# Editing a nanobody against ribosomal protein uL23

The target is the bacterial large ribosomal subunit protein uL23.

Target sequence: MKQVIKAPLITEKNTYHNAAGVYVFEVDLKSSKTEVKAAVEKNFKVKVDSVRTSVCRGHSKQTKFGLTKVAYWKKAYVKLAEGEKIALFEGV

Starting nanobody: QVQLQESGGGLVQPGGSLRLSCAASGFTFSDNNMYWVRQAPEKGLEWVSTISHNGYDIYYKDSVKGRFTVSRDNAKNTLYLQMNSLKPEDAAQYYCATLLSERGRFTSYRGQGTQVTVSS

The two are predicted to dock like this:
């Protein structure tokens, strides 16, 4: 089974989004918004209001023939329903 | 079992420097993004820096940009934070952290932390 949510994407801009209930994740390139919504709801036990996705360009690798074609990756902006929150660093 | 052990904290004067280290074991370090977070007394945890698993994507909290440098050595399973031009507001317990995926669930892990104190 493919892993839809690959990792949370934590940057300063994305922490501003958290105050508005929006969380950013790297997701499987071929995942749909519906799959992302379901995975976040299941993984974090929250209700998701909406999902936006964006395809991003990865880094190039240097080879003896020049730069290779970079891998694309997908990020998802996940807006939680009112009152929902994900606490990413409240672990062990 | 996942273990993260921070070291390198101490007492410095304003403008001084410290280099923090975090030794990691019990998971595949090179497959996972790493984070520095900090906590001052009676405050919540504050994100400081992110470094991707391969080291290519690096992010900092705006108040530390230009002063702090995160790096990693995947061969030694070690995360670093070079802190220059330290200010009193940087005083905190510093933790290294990671978020590991276990069948669609994320579990956060952090060490015991290392104390950074900045005083004249």
């Amino acid at each position: 089974m493919k892993q839809v949510i690959k990792a949370p994407l934590i940057t300063e801009k994305n922490t501003y989004h958290n105050a508005a209930g929006v969380y950013v994740f790297e997701v499987d390139l071929k995942s749909s918004k519906t799959e992302v919504k379901a995975a976040v709801e299941k993984n974090f036990k929250v209700k998701v209001d909406s999902v936006r996705t964006s395809v991003c360009r990865g880094h190039s690798k240097q080879t003896k023939f020049g730069l290779t074609k970079v891998a694309y990756w997908k990020k998802a902006y996940v807006k939680l329903a009112e009152g929902e929150k994900i606490a990413l660093f409240e672990g062990v | 079992q996942v273990q993260l052990q921070e070291s390198g904290g101490g007492l410095v004067q304003p403008g001084g420097s410290l280099r923090l280290s975090c030794a990691a074991s019990g998971f595949t370090f090179s497959d996972n993004n790493m984070y520095w977070v900090r906590q001052a007394p009676e405050k919540g945890l504050e994100w400081v820096s992110t470094i991707s698993h391969n080291g290519y994507d690096i992010y900092y909290k705006d108040s530390v940009k230009g002063r702090f440098t995160v790096s990693r050595d995947n061969a030694k399973n070690t995360l670093y934070l070079q802190m220059n031009s330290l200010k009193p507001e940087d005083a905190a317990q510093y933790y290294c952290a990671t978020l590991l995926s276990e069948r669609g669930r994320f579990t956060s892990y952090r060490g015991q932390g290392t104390q950074v104190t900045v005083s004249s």

Every structure and every effect on binding we discuss is a computed prediction rather than a measurement.

## Round 1: Phe106→Ala

We begin in the binder's CDR3 with Phe106→Ala (numbering is sequential along each chain), and the edit is predicted to be deleterious. The phenylalanine rests against the target's Ile5, Ala7, Pro8 and Phe44, a hydrophobic patch. With alanine, the binder has no reliable placement, plausibly because a methyl group covers too little of that surface. We keep the starting design.

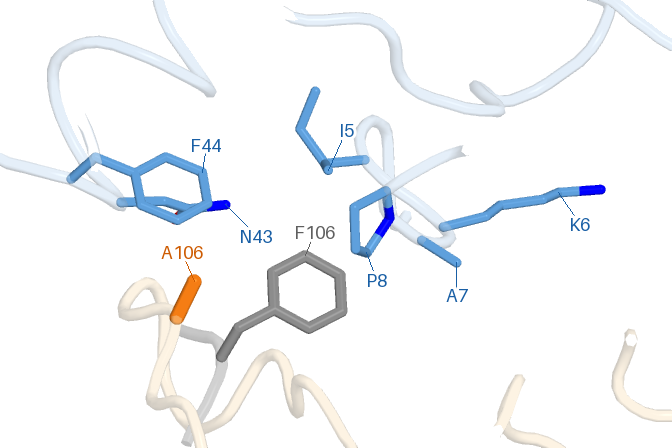
Phe106→Ala near target Ile5, Ala7, Pro8 and Phe44, with the old side chain in gray, the new in orange and target residues in blue. Here and below, any dashes link polar atoms that lie close in one sampled model; a bond that most other predictions lack is treated as absent in the text.

## Round 2: Thr50→Trp/Asp57→Tyr

Moving to CDR2, we try Thr50→Trp/Asp57→Tyr, which is predicted to bind worse than the starting design. The binder's Thr50 hydrogen-bonds to the backbone of target Ile10, while its Asp57 only grazes target His59. Tryptophan may be too bulky for the threonine's place, but the variant's pose is uncertain and we cannot separate the edits. Neither is kept.

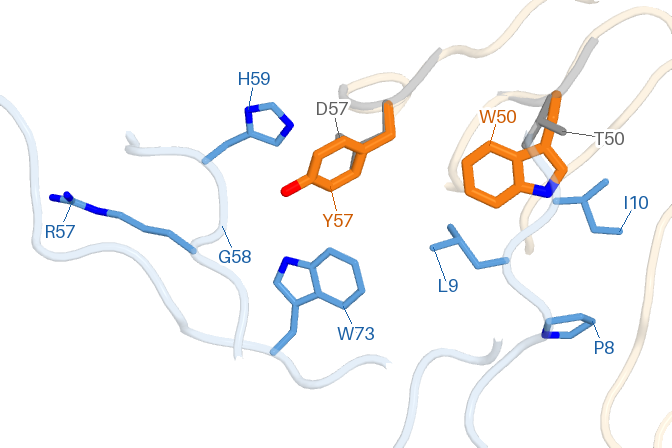
Thr50→Trp/Asp57→Tyr laid onto the earlier design's pose, near target Ile10 and His59.

## Round 3: Ser101→Tyr/Ser108→Gln

The CDR3 pair Ser101→Tyr/Ser108→Gln is predicted to be beneficial. Ser101 hardly reaches the target's Gln3, whereas tyrosine lies against it. At binder position 108, a hydrogen bond to the backbone of target Gly91 gives way to one with the backbone of Phe89, and the glutamine also presses against Leu88 and Phe89.

Elsewhere, binder Arg110 gains a bond to the Phe89 backbone, and Phe106 exchanges target Ala7 for Lys6. Binder Val37 loses Phe89, and Arg105 loses its backbone bond to target Asn43. The longer side chains probably reach surface that serine cannot, though either edit could account for the gain. Both go forward in the best design so far.

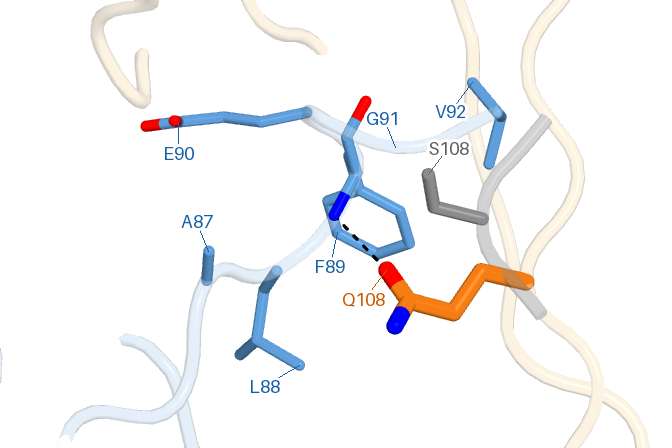
Ser108→Gln beside target Leu88, Phe89 and Gly91.

## Round 4: Leu99→Trp

With Leu99→Trp added in CDR3, the nanobody is predicted to bind better. Leucine touches the target's Pro8 and Phe89; tryptophan keeps Pro8 and trades Phe89 for Phe44 and Leu88. Its broad ring seems suited to bridging hydrophobic residues from distant parts of the target's chain.

Around it, binder Tyr35 picks up Pro8, Val37 recovers Phe89 and Phe106 recovers Ala7. Gln108 gives up its packing against Leu88, and Gln108 and Arg110 lose their bonds to the Phe89 backbone. We carry Trp99 forward.

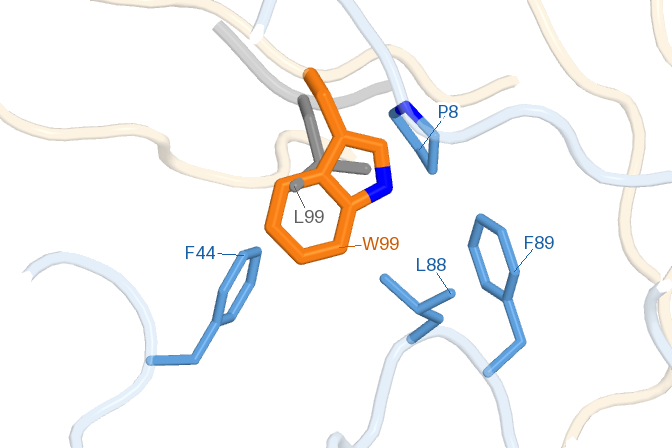
Leu99→Trp among target Pro8, Phe44, Leu88 and Phe89.

## Round 5: Tyr101→Gln/Phe106→Val

Next comes Tyr101→Gln/Phe106→Val, which is predicted to be beneficial. Gln101 keeps the contact with target Gln3 and adds Lys6. Phe106 had spread across target Ile5 through Pro8, Asn43 and Phe44; valine retains only the packing against Ile5 and a backbone hydrogen bond to Asn43.

Now look at the neighbors: the backbones of binder Gly104 and Arg105 form new hydrogen bonds to target Gln3. Smaller side chains may let the loop settle there, although binder Tyr35 and Tyr59 lose packing against target Pro8 and Leu9, respectively. This becomes the best design so far.

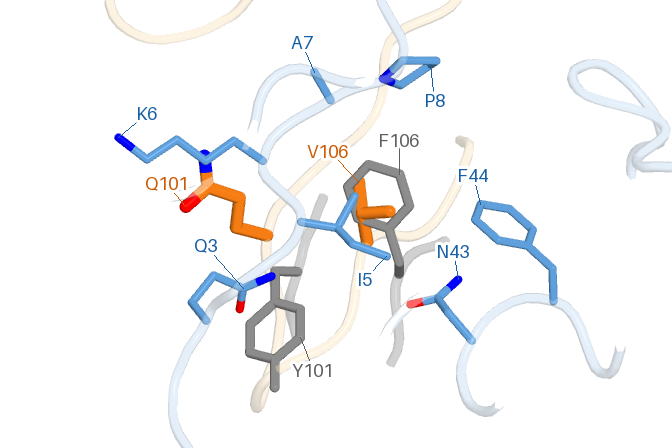
Tyr101→Gln/Phe106→Val with target Gln3, Ile5, Lys6 and Asn43.

## Round 6: Val106→Phe

Val106→Phe undoes half of that change and is predicted to be strongly deleterious. The ring again covers target Ile5, Lys6, Ala7, Asn43 and Phe44. However, binder Gln101 loses Lys6, and Gly104 and Arg105 let go of Gln3. This single edit isolates valine's contribution in this background, and suggests that the loop's seating matters more than extra packing. Valine stays.

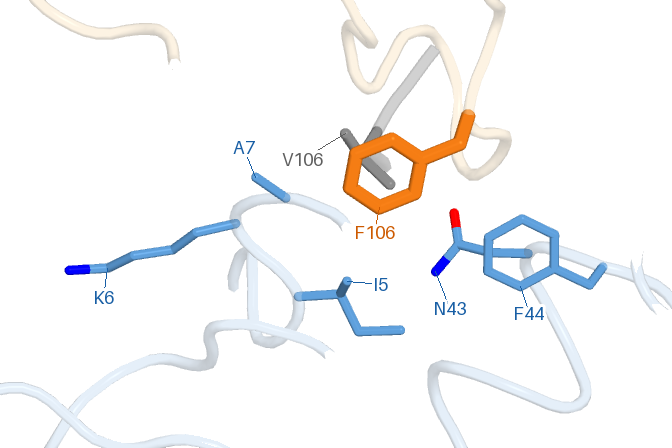
Val106→Phe against target Ile5, Lys6, Ala7, Asn43 and Phe44.

## Round 7: Arg105→Lys

Next door, Arg105→Lys is predicted to be neutral. Lysine preserves the positive charge and the backbone hydrogen bond to target Gln3, and adds a contact with Asn43 that brings no evident gain. That fits a position working mainly through its backbone. The best design so far keeps arginine.

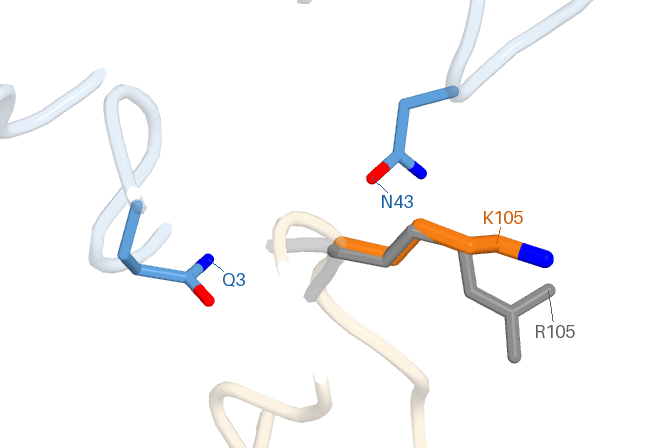
Arg105→Lys with target Gln3 and Asn43.

## Round 8: Thr50→Val/Tyr56→Met

Back in CDR2, the Thr50→Val/Tyr56→Met variant is predicted to bind far worse. It has no dependable pose, so we reason from the old contacts. Valine resembles threonine in shape but lacks a hydroxyl to offer the backbone of target Ile10, and methionine removes the ring lying against target His59. Either loss could matter, and we drop both edits.

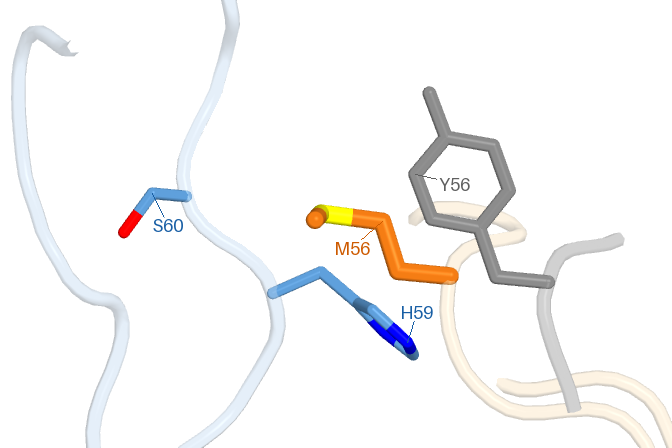
Tyr56→Met beside target His59 and Ser60.

## Round 9: Thr50→Phe/Glu102→Ser

Thr50→Phe/Glu102→Ser is predicted to be highly deleterious, and is set aside. Binder Glu102, in CDR3, only brushes target Gln3, so suspicion falls on losing the bond from Thr50 to target Ile10. Every Thr50 replacement we have seen leaves the binder without a clear placement, but each came with a second edit, so this remains an inference.

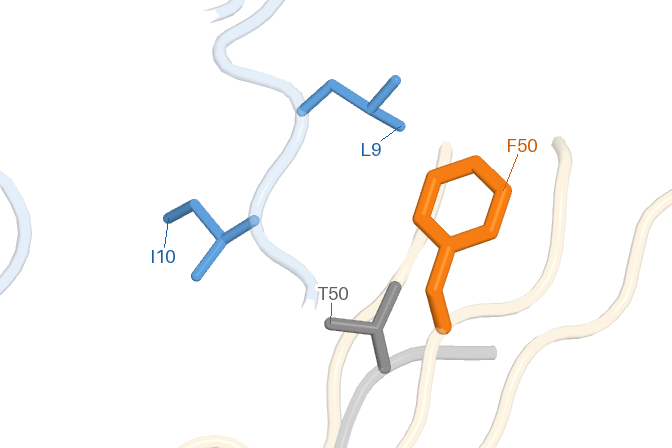
Thr50→Phe next to target Leu9 and Ile10.

## Round 10: Tyr35→Phe/Val106→Ala

With Tyr35→Phe/Val106→Ala, the design is predicted to bind much worse. Tyr35, in CDR1, hydrogen-bonds to the backbone of target Pro8 and sits against Ile10 and Phe89. Phenylalanine, lacking the hydroxyl, keeps only Ile10. Ala106 holds the backbone bond to target Asn43 but no longer reaches Ile5, and binder Arg105 loses Gln3. A new contact between binder Tyr56 and target Lys61 apparently cannot compensate. Both edits may contribute, and neither is kept.

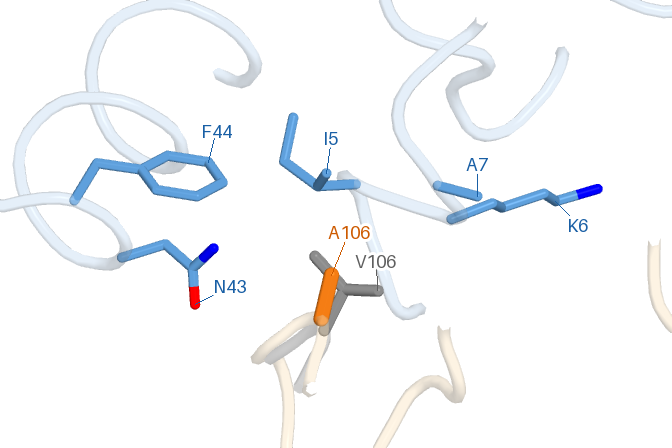
Val106→Ala near target Ile5, Asn43 and Phe44.

## Round 11: Val106→Tyr/Gln108→Tyr

Here we try Val106→Tyr/Gln108→Tyr, a pair predicted to be strongly deleterious. Locally, contacts are plentiful. Tyr106 adds hydrogen bonds to target Gln3 and the backbones of Ile5 and Lys6, while Tyr108 bonds to the backbone of target Phe89 instead of Leu88 and reaches Gly91.

Yet binder Tyr35 loses Phe89, Gln101 loses Lys6, and Gly104 loses Gln3. As in round 6, added bulk may make its own contacts at its neighbors' expense. The best design so far stands.

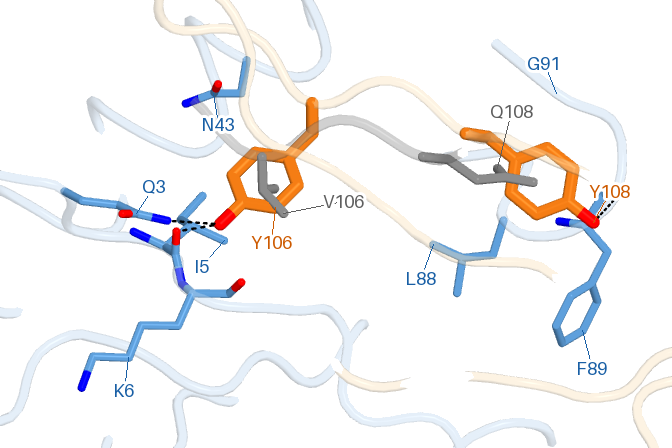
Val106→Tyr/Gln108→Tyr with target Gln3, Ile5, Lys6, Phe89 and Gly91.

## Round 12: Gln101→Phe/Arg103→Ser

The Gln101→Phe/Arg103→Ser variant is predicted to bind worse. Phe101 extends beyond target Gln3 and Lys6 to Ile5, Ala7, Pro8, Asn43 and Phe44, and its backbone bonds to Gln3. Ser103 loses arginine's faint contact with target Met1 and Gln3.

Despite gains in CDR1 and CDR2, binder Trp99 loses Phe44, and the bonds from Gly104 and Arg105 to Gln3 disappear. The new ring may be displacing the loop, though its effect is not isolated. We keep neither edit.

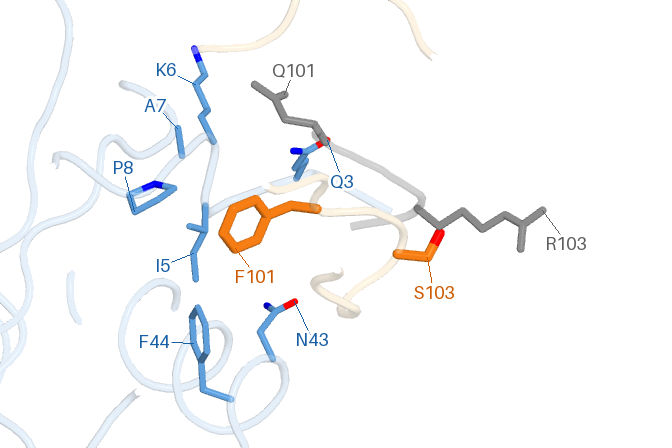
Gln101→Phe/Arg103→Ser near target Gln3, Lys6, Pro8 and Phe44.

## Round 13: Trp99→Arg/Val106→Tyr

Trp99→Arg/Val106→Tyr is predicted to be severely deleterious, and no trustworthy pose emerges. Arginine would bring a charge to where tryptophan meets the target's nonpolar Pro8, Phe44 and Leu88. Tyr106 also appeared in the unfavorable pair of round 11, so both edits are suspect, and both are discarded.

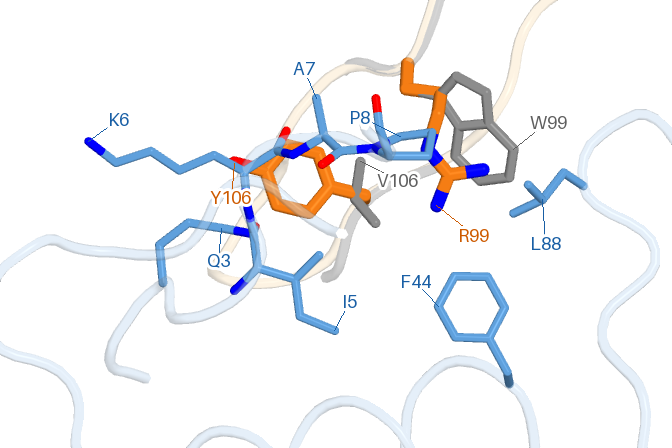
Trp99→Arg/Val106→Tyr laid onto the earlier design's pose, near target Ile5, Pro8, Phe44 and Leu88.

## Round 14: Tyr35→Arg/Tyr59→Gln

After Tyr35→Arg/Tyr59→Gln, the nanobody is predicted to bind far worse than the best design so far, which we retain. The new contacts cannot be assigned with confidence. Arginine probably suits target Ile10 and Phe89 poorly, and glutamine removes the CDR2 ring that rested on target Thr11.

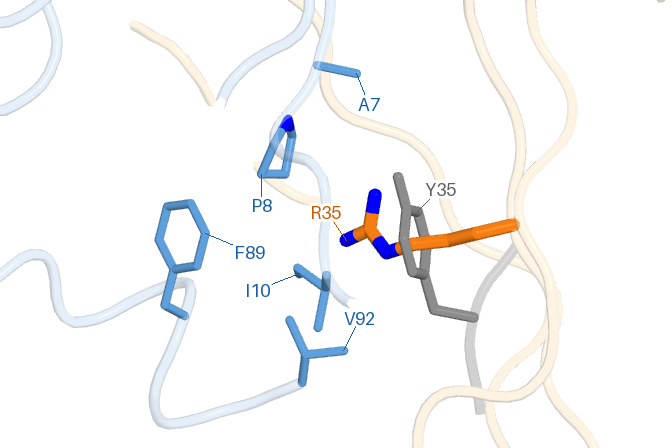
Tyr35→Arg among target Pro8, Ile10 and Phe89.

## Round 15: Val106→Gln

On its own, Val106→Gln is predicted to be strongly deleterious. Glutamine keeps valine's contacts, adds a hydrogen bond to the backbone of target Ile5, and leans on Asn43 and Phe44. Once more, binder Gly104 and Arg105 lose target Gln3. The difficulty therefore seems to extend beyond aromatic rings to other side chains longer than valine, which we keep.

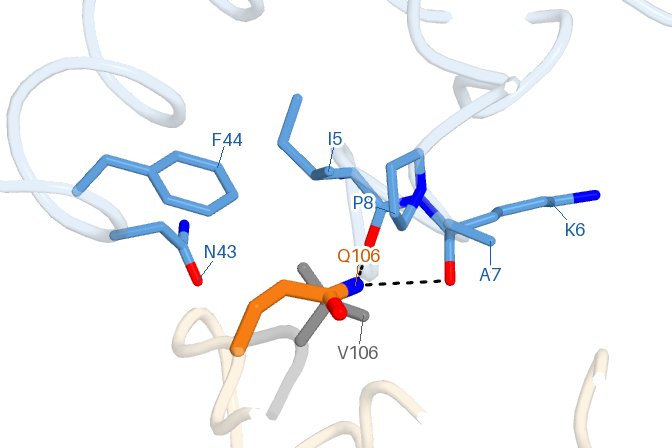
Val106→Gln beside target Ile5, Asn43 and Phe44.

## Round 16: Trp99→Asp/Gln101→Asn

The design carrying Trp99→Asp/Gln101→Asn is predicted to bind much worse, and its position on the target is unresolved. Aspartate would put a small, charged group against the hydrophobic surface that tryptophan covered, while asparagine may fall short of target Gln3 and Lys6. Neither edit goes forward.

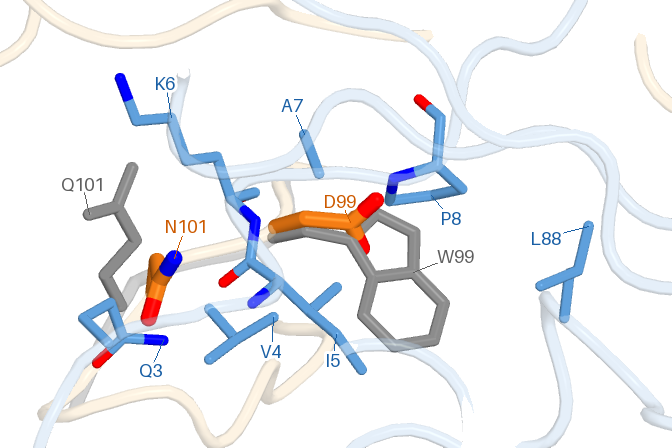
Trp99→Asp/Gln101→Asn laid onto the earlier design's pose, near target Gln3, Lys6, Pro8 and Leu88.

## Round 17: Asp57→Ile/Gly104→Arg

Asp57→Ile/Gly104→Arg is predicted to be highly deleterious. In the best design so far, Asp57 hydrogen-bonds to target His59, which an isoleucine side chain cannot do. Gly104 bonds through its backbone to target Gln3, perhaps in a conformation that arginine adopts less easily. Without a reliable pose, both explanations stay tentative. The edits are dropped.

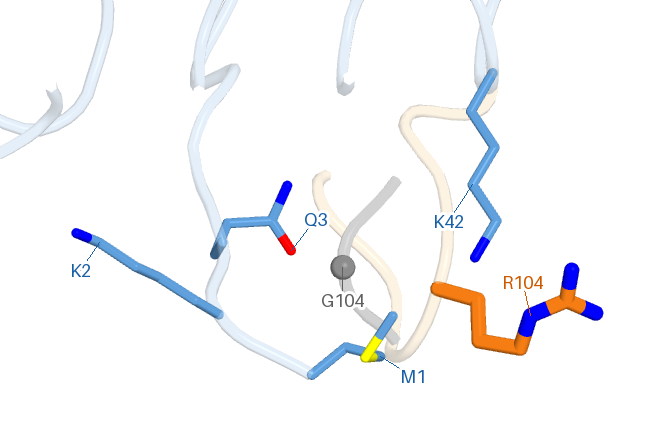
Gly104→Arg laid onto the earlier design's pose, near target Met1, Lys2, Gln3 and Lys42.

## The final design: Leu99→Trp/Ser101→Gln/Phe106→Val/Ser108→Gln

The overall best is the design from round 5. It is predicted to bind far better than the starting nanobody, with moderate confidence in the modelled interface.

Final sequence: QVQLQESGGGLVQPGGSLRLSCAASGFTFSDNNMYWVRQAPEKGLEWVSTISHNGYDIYYKDSVKGRFTVSRDNAKNTLYLQMNSLKPEDAAQYYCATWLQERGRVTQYRGQGTQVTVSS

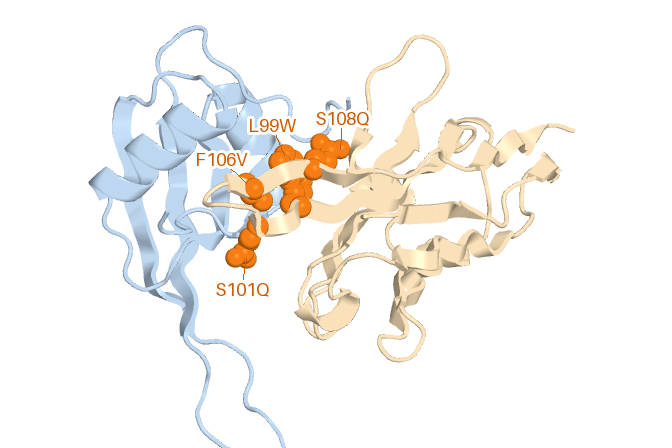
The whole final complex, with the target in pale blue, the binder in pale orange and the side chains that differ from the start as orange spheres.

## What this target wants from a binder

First, the predictions favor hydrophobic cover for the target's Pro8, Ile10, Phe44, Leu88 and Phe89. A large aromatic residue at binder position 99 supplies it, together with Tyr35, Ala97 and the framework's Val37, Leu45 and Trp47.

Second, they favor a CDR3 whose backbone reaches target Gln3. Here that means a compact, branched valine at 106, glutamine at 101 and glycine at 104, with either arginine or lysine at 105.

Third, they favor keeping polar groups that meet the target's backbone: binder Tyr35 at Pro8, Thr50 at Ile10 and Gln108 at Leu88. These positions, like 101 and 104, were changed only in pairs, so their individual roles are less certain.

The predictions argue against charge at 99 or 35, losing the hydroxyl at 35 or 50, and replacing Val106 with anything longer or, probably, shorter. Against this target, a side chain that gains contacts can still lower predicted binding when its neighbors lose theirs.